# Shaping a minibinder for hypoxanthine phosphoribosyltransferase

The target is hypoxanthine phosphoribosyltransferase, a purine salvage enzyme, from Bacteroidales. Its binding site combines strands and loops bearing charged, polar and hydrophobic side chains. A 69-residue minibinder meets it mainly through its second and third helices.

Target sequence: MDKKVTVNGLTFVPFITEAQIAERVRELACKLRKDLEGKNPVFLCVLNGAFIFAADLFREIGINDAPINFIRYSSYQGTASTGNVKQLMGLTEPIEGKDIVIIEDIVDTGLTAKHMIEDLKAKNPASVTFVTLLHKPASTQTGFKPDYVAFSIDPKFIIGYGLDLDGKVRNLKDIYVVEDK

Starting binder: DRRMLREIERLLKEAKYPTTKRLFRLAIRNMKRYIRAVEVDGDDEAAYYHFRNATIFLADAEWRLRRGL

Folding the sequences together gives this model.
Amino acid sequence: MDKKVTVNGLTFVPFITEAQIAERVRELACKLRKDLEGKNPVFLCVLNGAFIFAADLFREIGINDAPINFIRYSSYQGTASTGNVKQLMGLTEPIEGKDIVIIEDIVDTGLTAKHMIEDLKAKNPASVTFVTLLHKPASTQTGFKPDYVAFSIDPKFIIGYGLDLDGKVRNLKDIYVVEDK
Amino acid sequence: DRRMLREIERLLKEAKYPTTKRLFRLAIRNMKRYIRAVEVDGDDEAAYYHFRNATIFLADAEWRLRRGL
């Protein structure tokens, strides 16, 4: 019997199970390990939503020499609507000449992701790879396509496995979707 | 920015189902918090996250509205 979760007046039902997530993370990790062979990866986890996905993926990839940083973005005043970001908080690793792997929780419009990649590319890395747990391709405003996607979904609101509503329910082991009522 | 808020408020009036209405209201709340972060607090990090949340709620609410939900 499927368990429902109610948060802030919205009801959610299980959508992607813990087992499905674990299997997909293993598949992505295998592919990333092969694609990063011989490179100098630096993993960048975009907080807060990606922290669980990044922890699972990073450990499954298993590149012992690869550092991981946990980063946050801020908006330039009055420019948030364009996806423009003015600073990259938490970045302590040198990225020039490195193979940057961004780990995000969700990409929908692609505005912020596009700008984030442009900002990083200006710092002369060897490459920039964008990995996301969730992609909503029907929501795109930029045509941006992440390099690795765990799950492509319709534009439905979701929680769990790091994704929140008002800071709550990030701890859920499954990914839940808002009920169709 | 205030134009966007006004447009979301207009779209809320078109919503028929409780879930769709709630998503629009969450978009409105985050849009208001974004405007406050920019205009009053000068808190660019809060502005970023409130706007991001507003756009997620709005896109999901509009998807439901276009499908008759």

All structures and binding changes here come from a computational model, not from measurement. Each mutant is built on the best design so far, called the reference, and compared with it. Mutations are always in the binder.

## R22K and V38G

Arg22 hydrogen-bonds to the target's Asn8 backbone and rests on its Leu10, while Val38 grazes its Gly78. Is predicted binding worse or better with R22K and V38G?

Neither, so the reference stays. Lys22 keeps Leu10 but drops the hydrogen bond, and Gly38 makes no lasting contact. Neither lost contact seems essential.

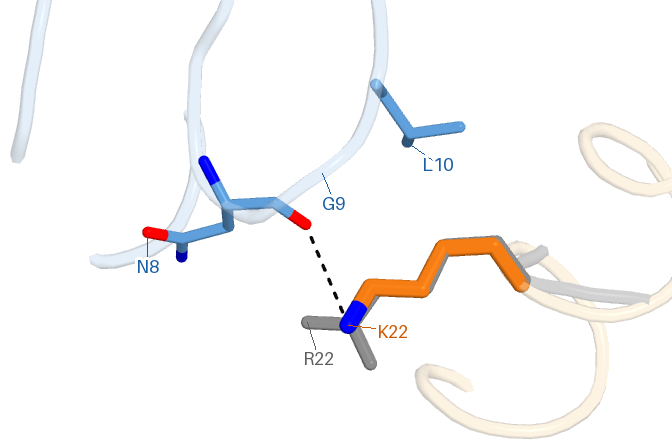
R22K beside the target's Asn8, Gly9 and Leu10, with the old side chain gray, the new one orange and target residues blue. These views use one predicted model apiece and draw its polar contacts as dashes; the description keeps to bonds found in a majority of the models.

## Y48R and Y49W

In helix 3, Tyr48 lies against the target's Tyr73, Ser74, Ser75 and Thr112. Tyr49 touches the target's Arg72 and hydrogen-bonds to its Leu47 backbone. True or false: Y48R with Y49W strengthens predicted binding?

False; it gets far weaker. The model cannot place this mutant reliably, leaving no contacts to interpret. Replacing both tyrosines may spoil the fit.

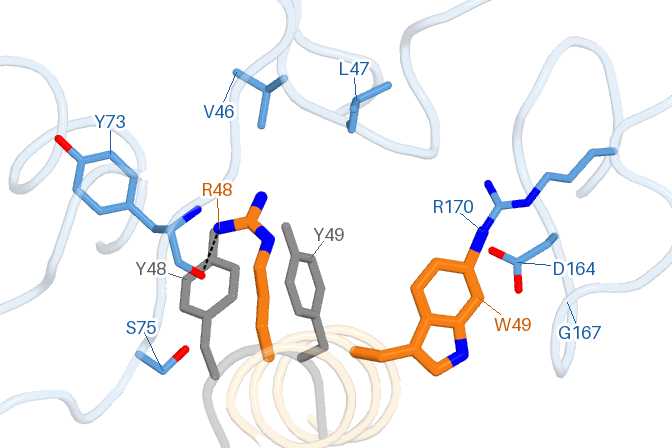
Y48R and Y49W near the target's Leu47, Tyr73, Ser75 and Asp164.

## L26R and A59G

Leu26, in helix 2, only brushes the target's Leu10, Leu165 and Asp166, and Ala59 skims its Ser139. Is L26R with A59G a predicted upgrade?

Yes, and it becomes the reference. Arg26 hydrogen-bonds to the target's Asn8 backbone, leans on Leu165 and forms a salt bridge with Asp166, taking over polar contacts from the binder's Arg22 and Arg29. Its reach and charge plausibly help, though Gly59, hardly in contact, may contribute.

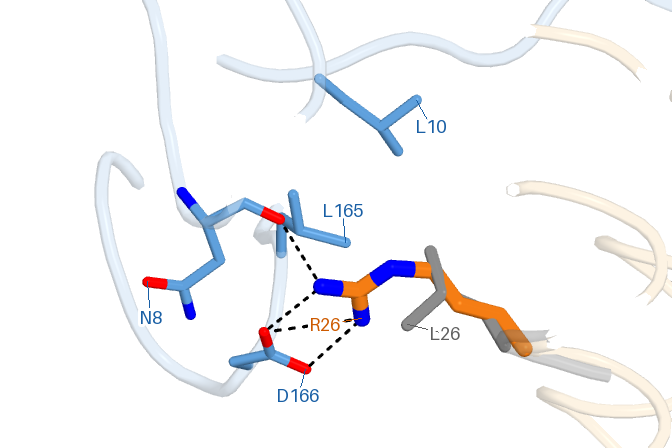
L26R among the target's Asn8, Leu10, Leu165 and Asp166.

## D44P and Y48M

Asp44 sits against the target's Ser75, sharing a backbone hydrogen bond, and Tyr48 covers the neighboring strand. Which way does predicted binding move with D44P and Y48M?

Downward. Pro44 and Met48 make only glancing contacts, and the binder's Glu45 loses its salt bridge to the target's Arg72. Methionine may replace neither the ring's breadth nor its polar tip.

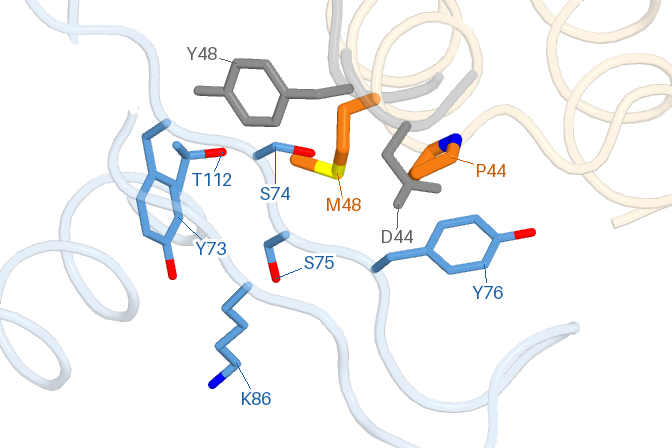
Y48M and D44P along the target's Tyr73, Ser74, Ser75 and Tyr76.

## F57A and R64K

Phe57 nestles against the target's Phe157 and Leu165, while Arg64 hydrogen-bonds to its backbone at Glu179 and Asp180. Is predicted binding worse or better with F57A and R64K?

Far worse. Ala57 scarcely reaches Phe157, and Lys64 trades the backbone bonds for a salt bridge to Asp180. Lost hydrophobic bulk and fewer hydrogen-bond donors could both matter.

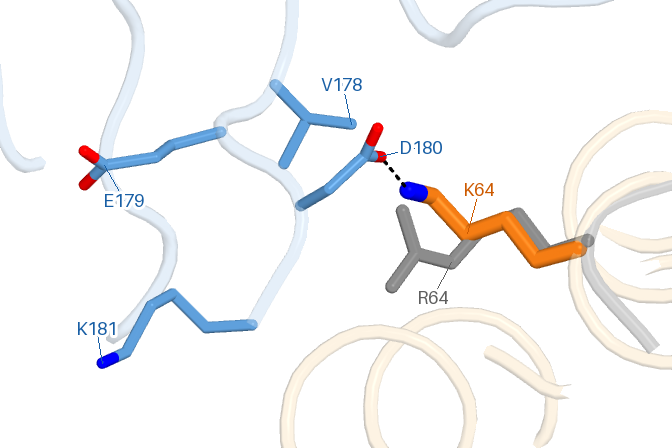
R64K beside the target's Val178, Glu179, Asp180 and Lys181.

## R26Q and R64H

Arg26 engages the target's Asn8, Leu165 and Asp166, and Arg64 holds its C-terminal backbone. True or false: R26Q with R64H strengthens predicted binding?

False; it weakens. Gln26 only grazes the target, and His64 touches Asp180 without hydrogen bonds. These shorter, largely neutral side chains probably lack arginine's reach.

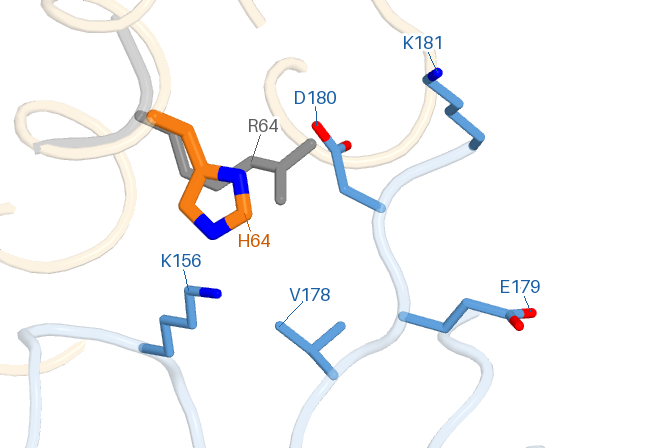
R64H near the target's Lys156, Glu179 and Asp180.

## Y34L and A47F

Tyr34 has no consistent target contact, and Ala47 lightly touches the target's Ser75. Is Y34L with A47F a predicted upgrade?

No, a large downgrade. Leu34 stays clear, while Phe47 adds packing against the target's Ser75 and Thr79. The contacts do not explain the drop.

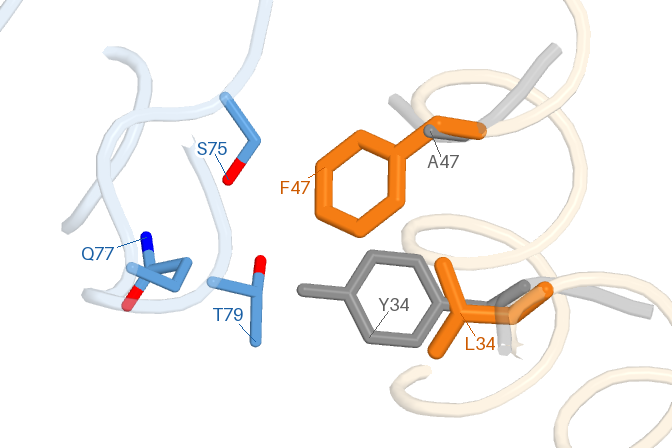
A47F and Y34L with the target's Ser75, Gln77 and Thr79.

## R26L and I56L

Arg26 links the target's Asn8 and Asp166, while Ile56 rests on its Phe157. In which direction do R26L and I56L shift predicted binding?

Downward. Leu26 cannot make arginine's polar bonds, and Leu56 leaves Phe157 for the target's Asp108, a likely mismatch for a greasy side chain. Either could be responsible.

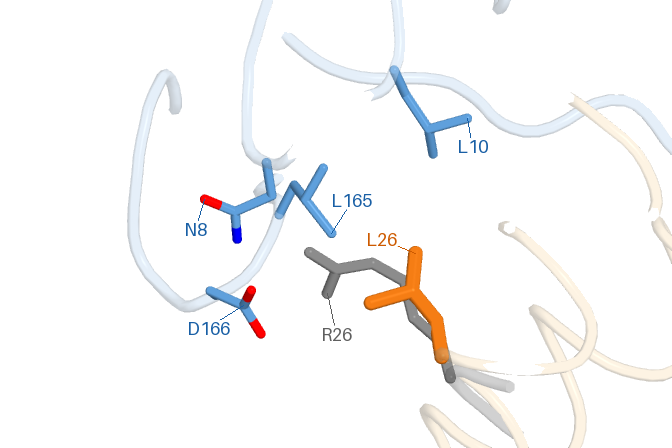
R26L among the target's Asn8, Leu10, Leu165 and Asp166.

## I56Q and L69R

Ile56 contacts the target's Phe157, and the terminal Leu69 brushes its Asp180. Is predicted binding worse or better with I56Q and L69R?

Better, and both enter the reference. Gln56 keeps Phe157, Arg69 has no stable contact, and the binder's Tyr49 now hydrogen-bonds to the target's Asp164. Glutamine may suit a spot where an aromatic ring adjoins charged residues, but its effect is not isolated.

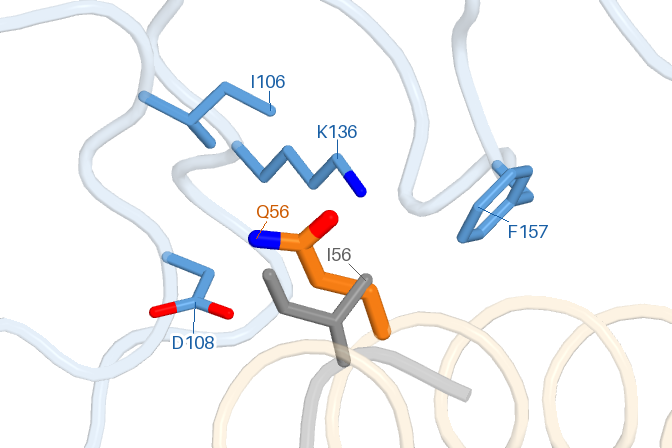
I56Q near the target's Ile106, Asp108, Lys136 and Phe157.

## R33Y and W63Y

Arg33 forms a salt bridge with the target's Asp166, and Trp63 lies over its Asp154 and Pro155. True or false: R33Y with W63Y strengthens predicted binding?

False; it falls sharply. Tyr33 disengages, while Tyr63 keeps the same partners with a smaller ring. The lost charge pair, reduced coverage or both are likely causes.

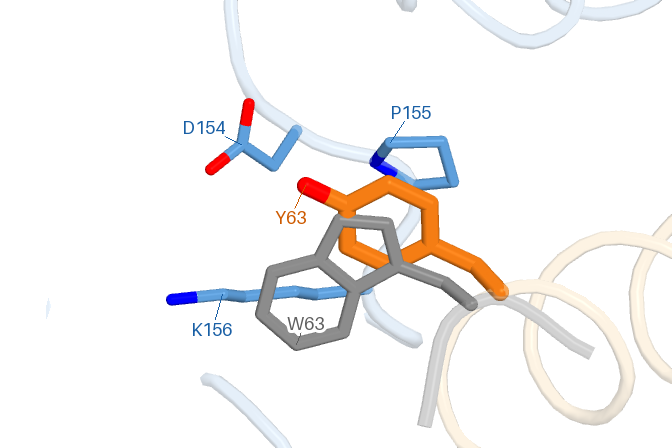
W63Y against the target's Asp154, Pro155 and Lys156.

## N53Q and Q56I

Asn53 skims the target's Phe157, and Gln56 presses against it. Is N53Q with Q56I a predicted upgrade?

No, a downgrade. Gln53 remains marginal and Ile56 keeps Phe157, but the binder's Tyr49, Phe57 and Asp60 each lose a contact. This fits a preference for glutamine at 56, though N53Q clouds the comparison.

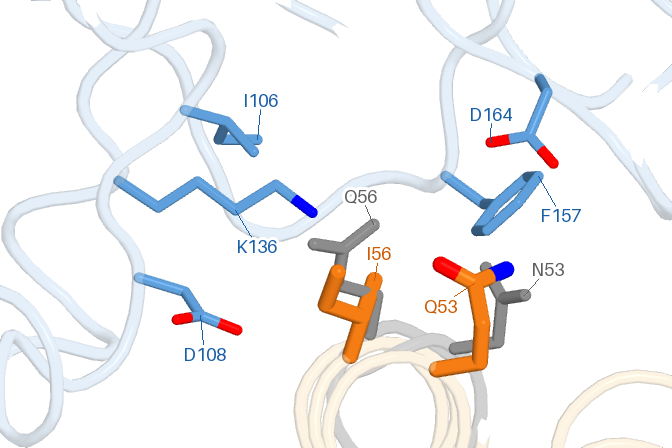
Q56I and N53Q near the target's Asp108, Phe157 and Asp164.

## Y34K and Y48K

Tyr34 now grazes the target's Gly78, and Tyr48 lies on its Tyr73 and Ser74. Which way does predicted binding go with Y34K and Y48K?

Neither way, so the reference stays. Lys34 makes no lasting contact, while Lys48 hydrogen-bonds to the target's Tyr73 backbone. That bond may offset lost packing, suggesting that a ring is not the only option here.

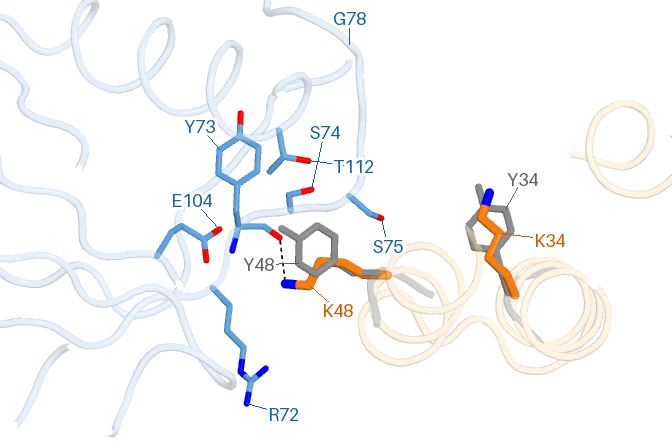
Y48K and Y34K with the target's Tyr73, Ser74, Ser75 and Gly78.

## R22Q and D44P

Arg22 rests on the target's Leu10, while Asp44 now only brushes its Ser74 and Ser75. Is predicted binding worse or better with R22Q and D44P?

Better, giving a new reference. Gln22 keeps Leu10 and hydrogen-bonds to the target's Gly9 backbone. Pro44 settles against both serines, restoring the backbone bond with Ser75. Proline may steady the start of helix 3, but its poorer showing beside Met48 suggests that context matters.

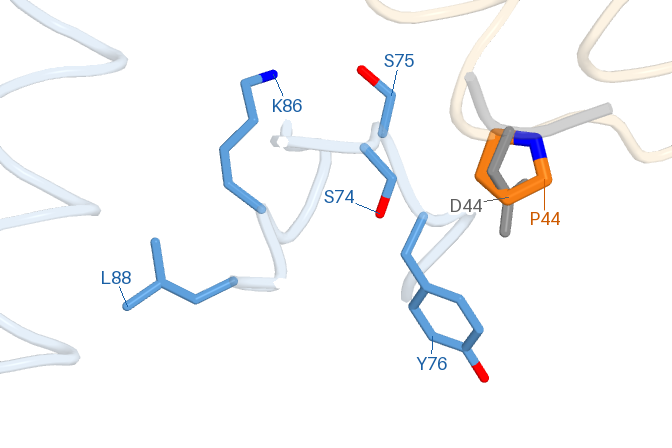
D44P beside the target's Ser74, Ser75 and Tyr76.

## R26L and F57L

Arg26 hydrogen-bonds to the target's Asn8 backbone and touches its Leu10, but no longer pairs with Asp166. Phe57 spans the target's Leu10, Phe157 and Leu165. True or false: R26L with F57L strengthens predicted binding?

False; it is essentially unchanged, and the reference stays. Leu26 fits against Asn8 and Leu10, while Leu57 keeps only Phe157. The binder's Gln22 takes over the Asn8 bond, perhaps making arginine dispensable here.

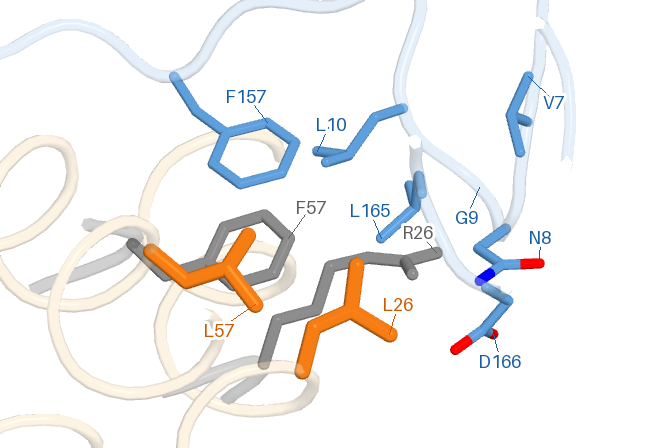
R26L and F57L among the target's Asn8, Leu10, Phe157 and Leu165.

## F57L and L58A

Phe57 bridges the target's Leu10, Phe157 and Leu165, while Leu58 makes no regular target contact. Is F57L with L58A a predicted upgrade?

No, a downgrade. Leu57 again keeps only Phe157, and Ala58 stays clear. Since F57L is tolerated alongside Leu26, the cost may come from L58A loosening the binder, or from lacking Leu26's packing.

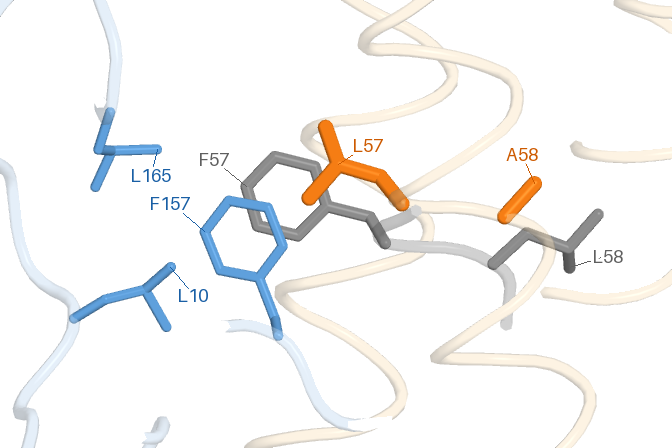
F57L and L58A with the target's Leu10, Phe157 and Leu165.

## What this target wants

The best design carries R22Q, L26R, D44P, I56Q, A59G and L69R. It is predicted to bind far better than the start, with a confidently modelled interface.

Final binder: DRRMLREIERLLKEAKYPTTKQLFRRAIRNMKRYIRAVEVDGDPEAAYYHFRNATQFLGDAEWRLRRGR

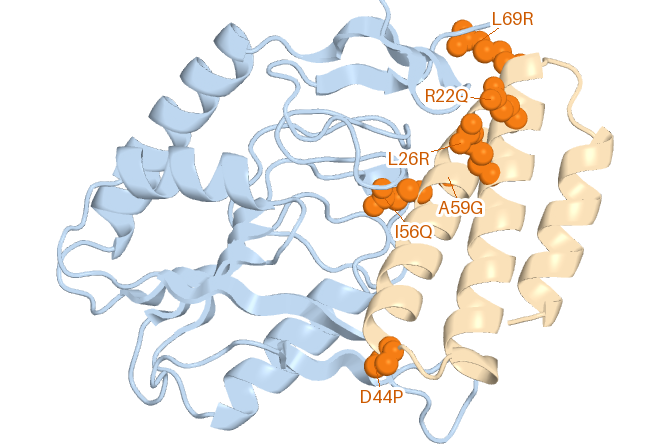
The final complex, with the target pale blue, the binder pale orange and side chains that differ from the start as orange spheres.

Because mutations come in pairs, individual preferences are inferences. On helix 2, the predictions favor hydrogen-bond donors at 22 and 26 for the target's Asn8–Gly9 backbone, and a positive Arg33 facing its Asp166.

On helix 3, they favor Pro44 and Tyr48 along the target's Ser74 and Ser75, Tyr49 at its Asp164, and polar Gln56 with bulky Phe57 around its Phe157. Broad Trp63 covers the target's Pro155, and Arg64 bonds to its C-terminal backbone. Three untested binder residues also carry the interface: Glu45 pairs with the target's Arg72, Arg52 with its Asp105, and Asp60 bonds to its backbone at Pro155 and Phe157.

The predictions disfavor replacing both tyrosines at 48 and 49, shrinking 57 to alanine, giving up Arg33 with Trp63, replacing Arg64, and adding bulk at 47 alongside Y34L. Leucine at 26 or 57 and lysine at 48 are tolerated in some combinations, without predicted gain.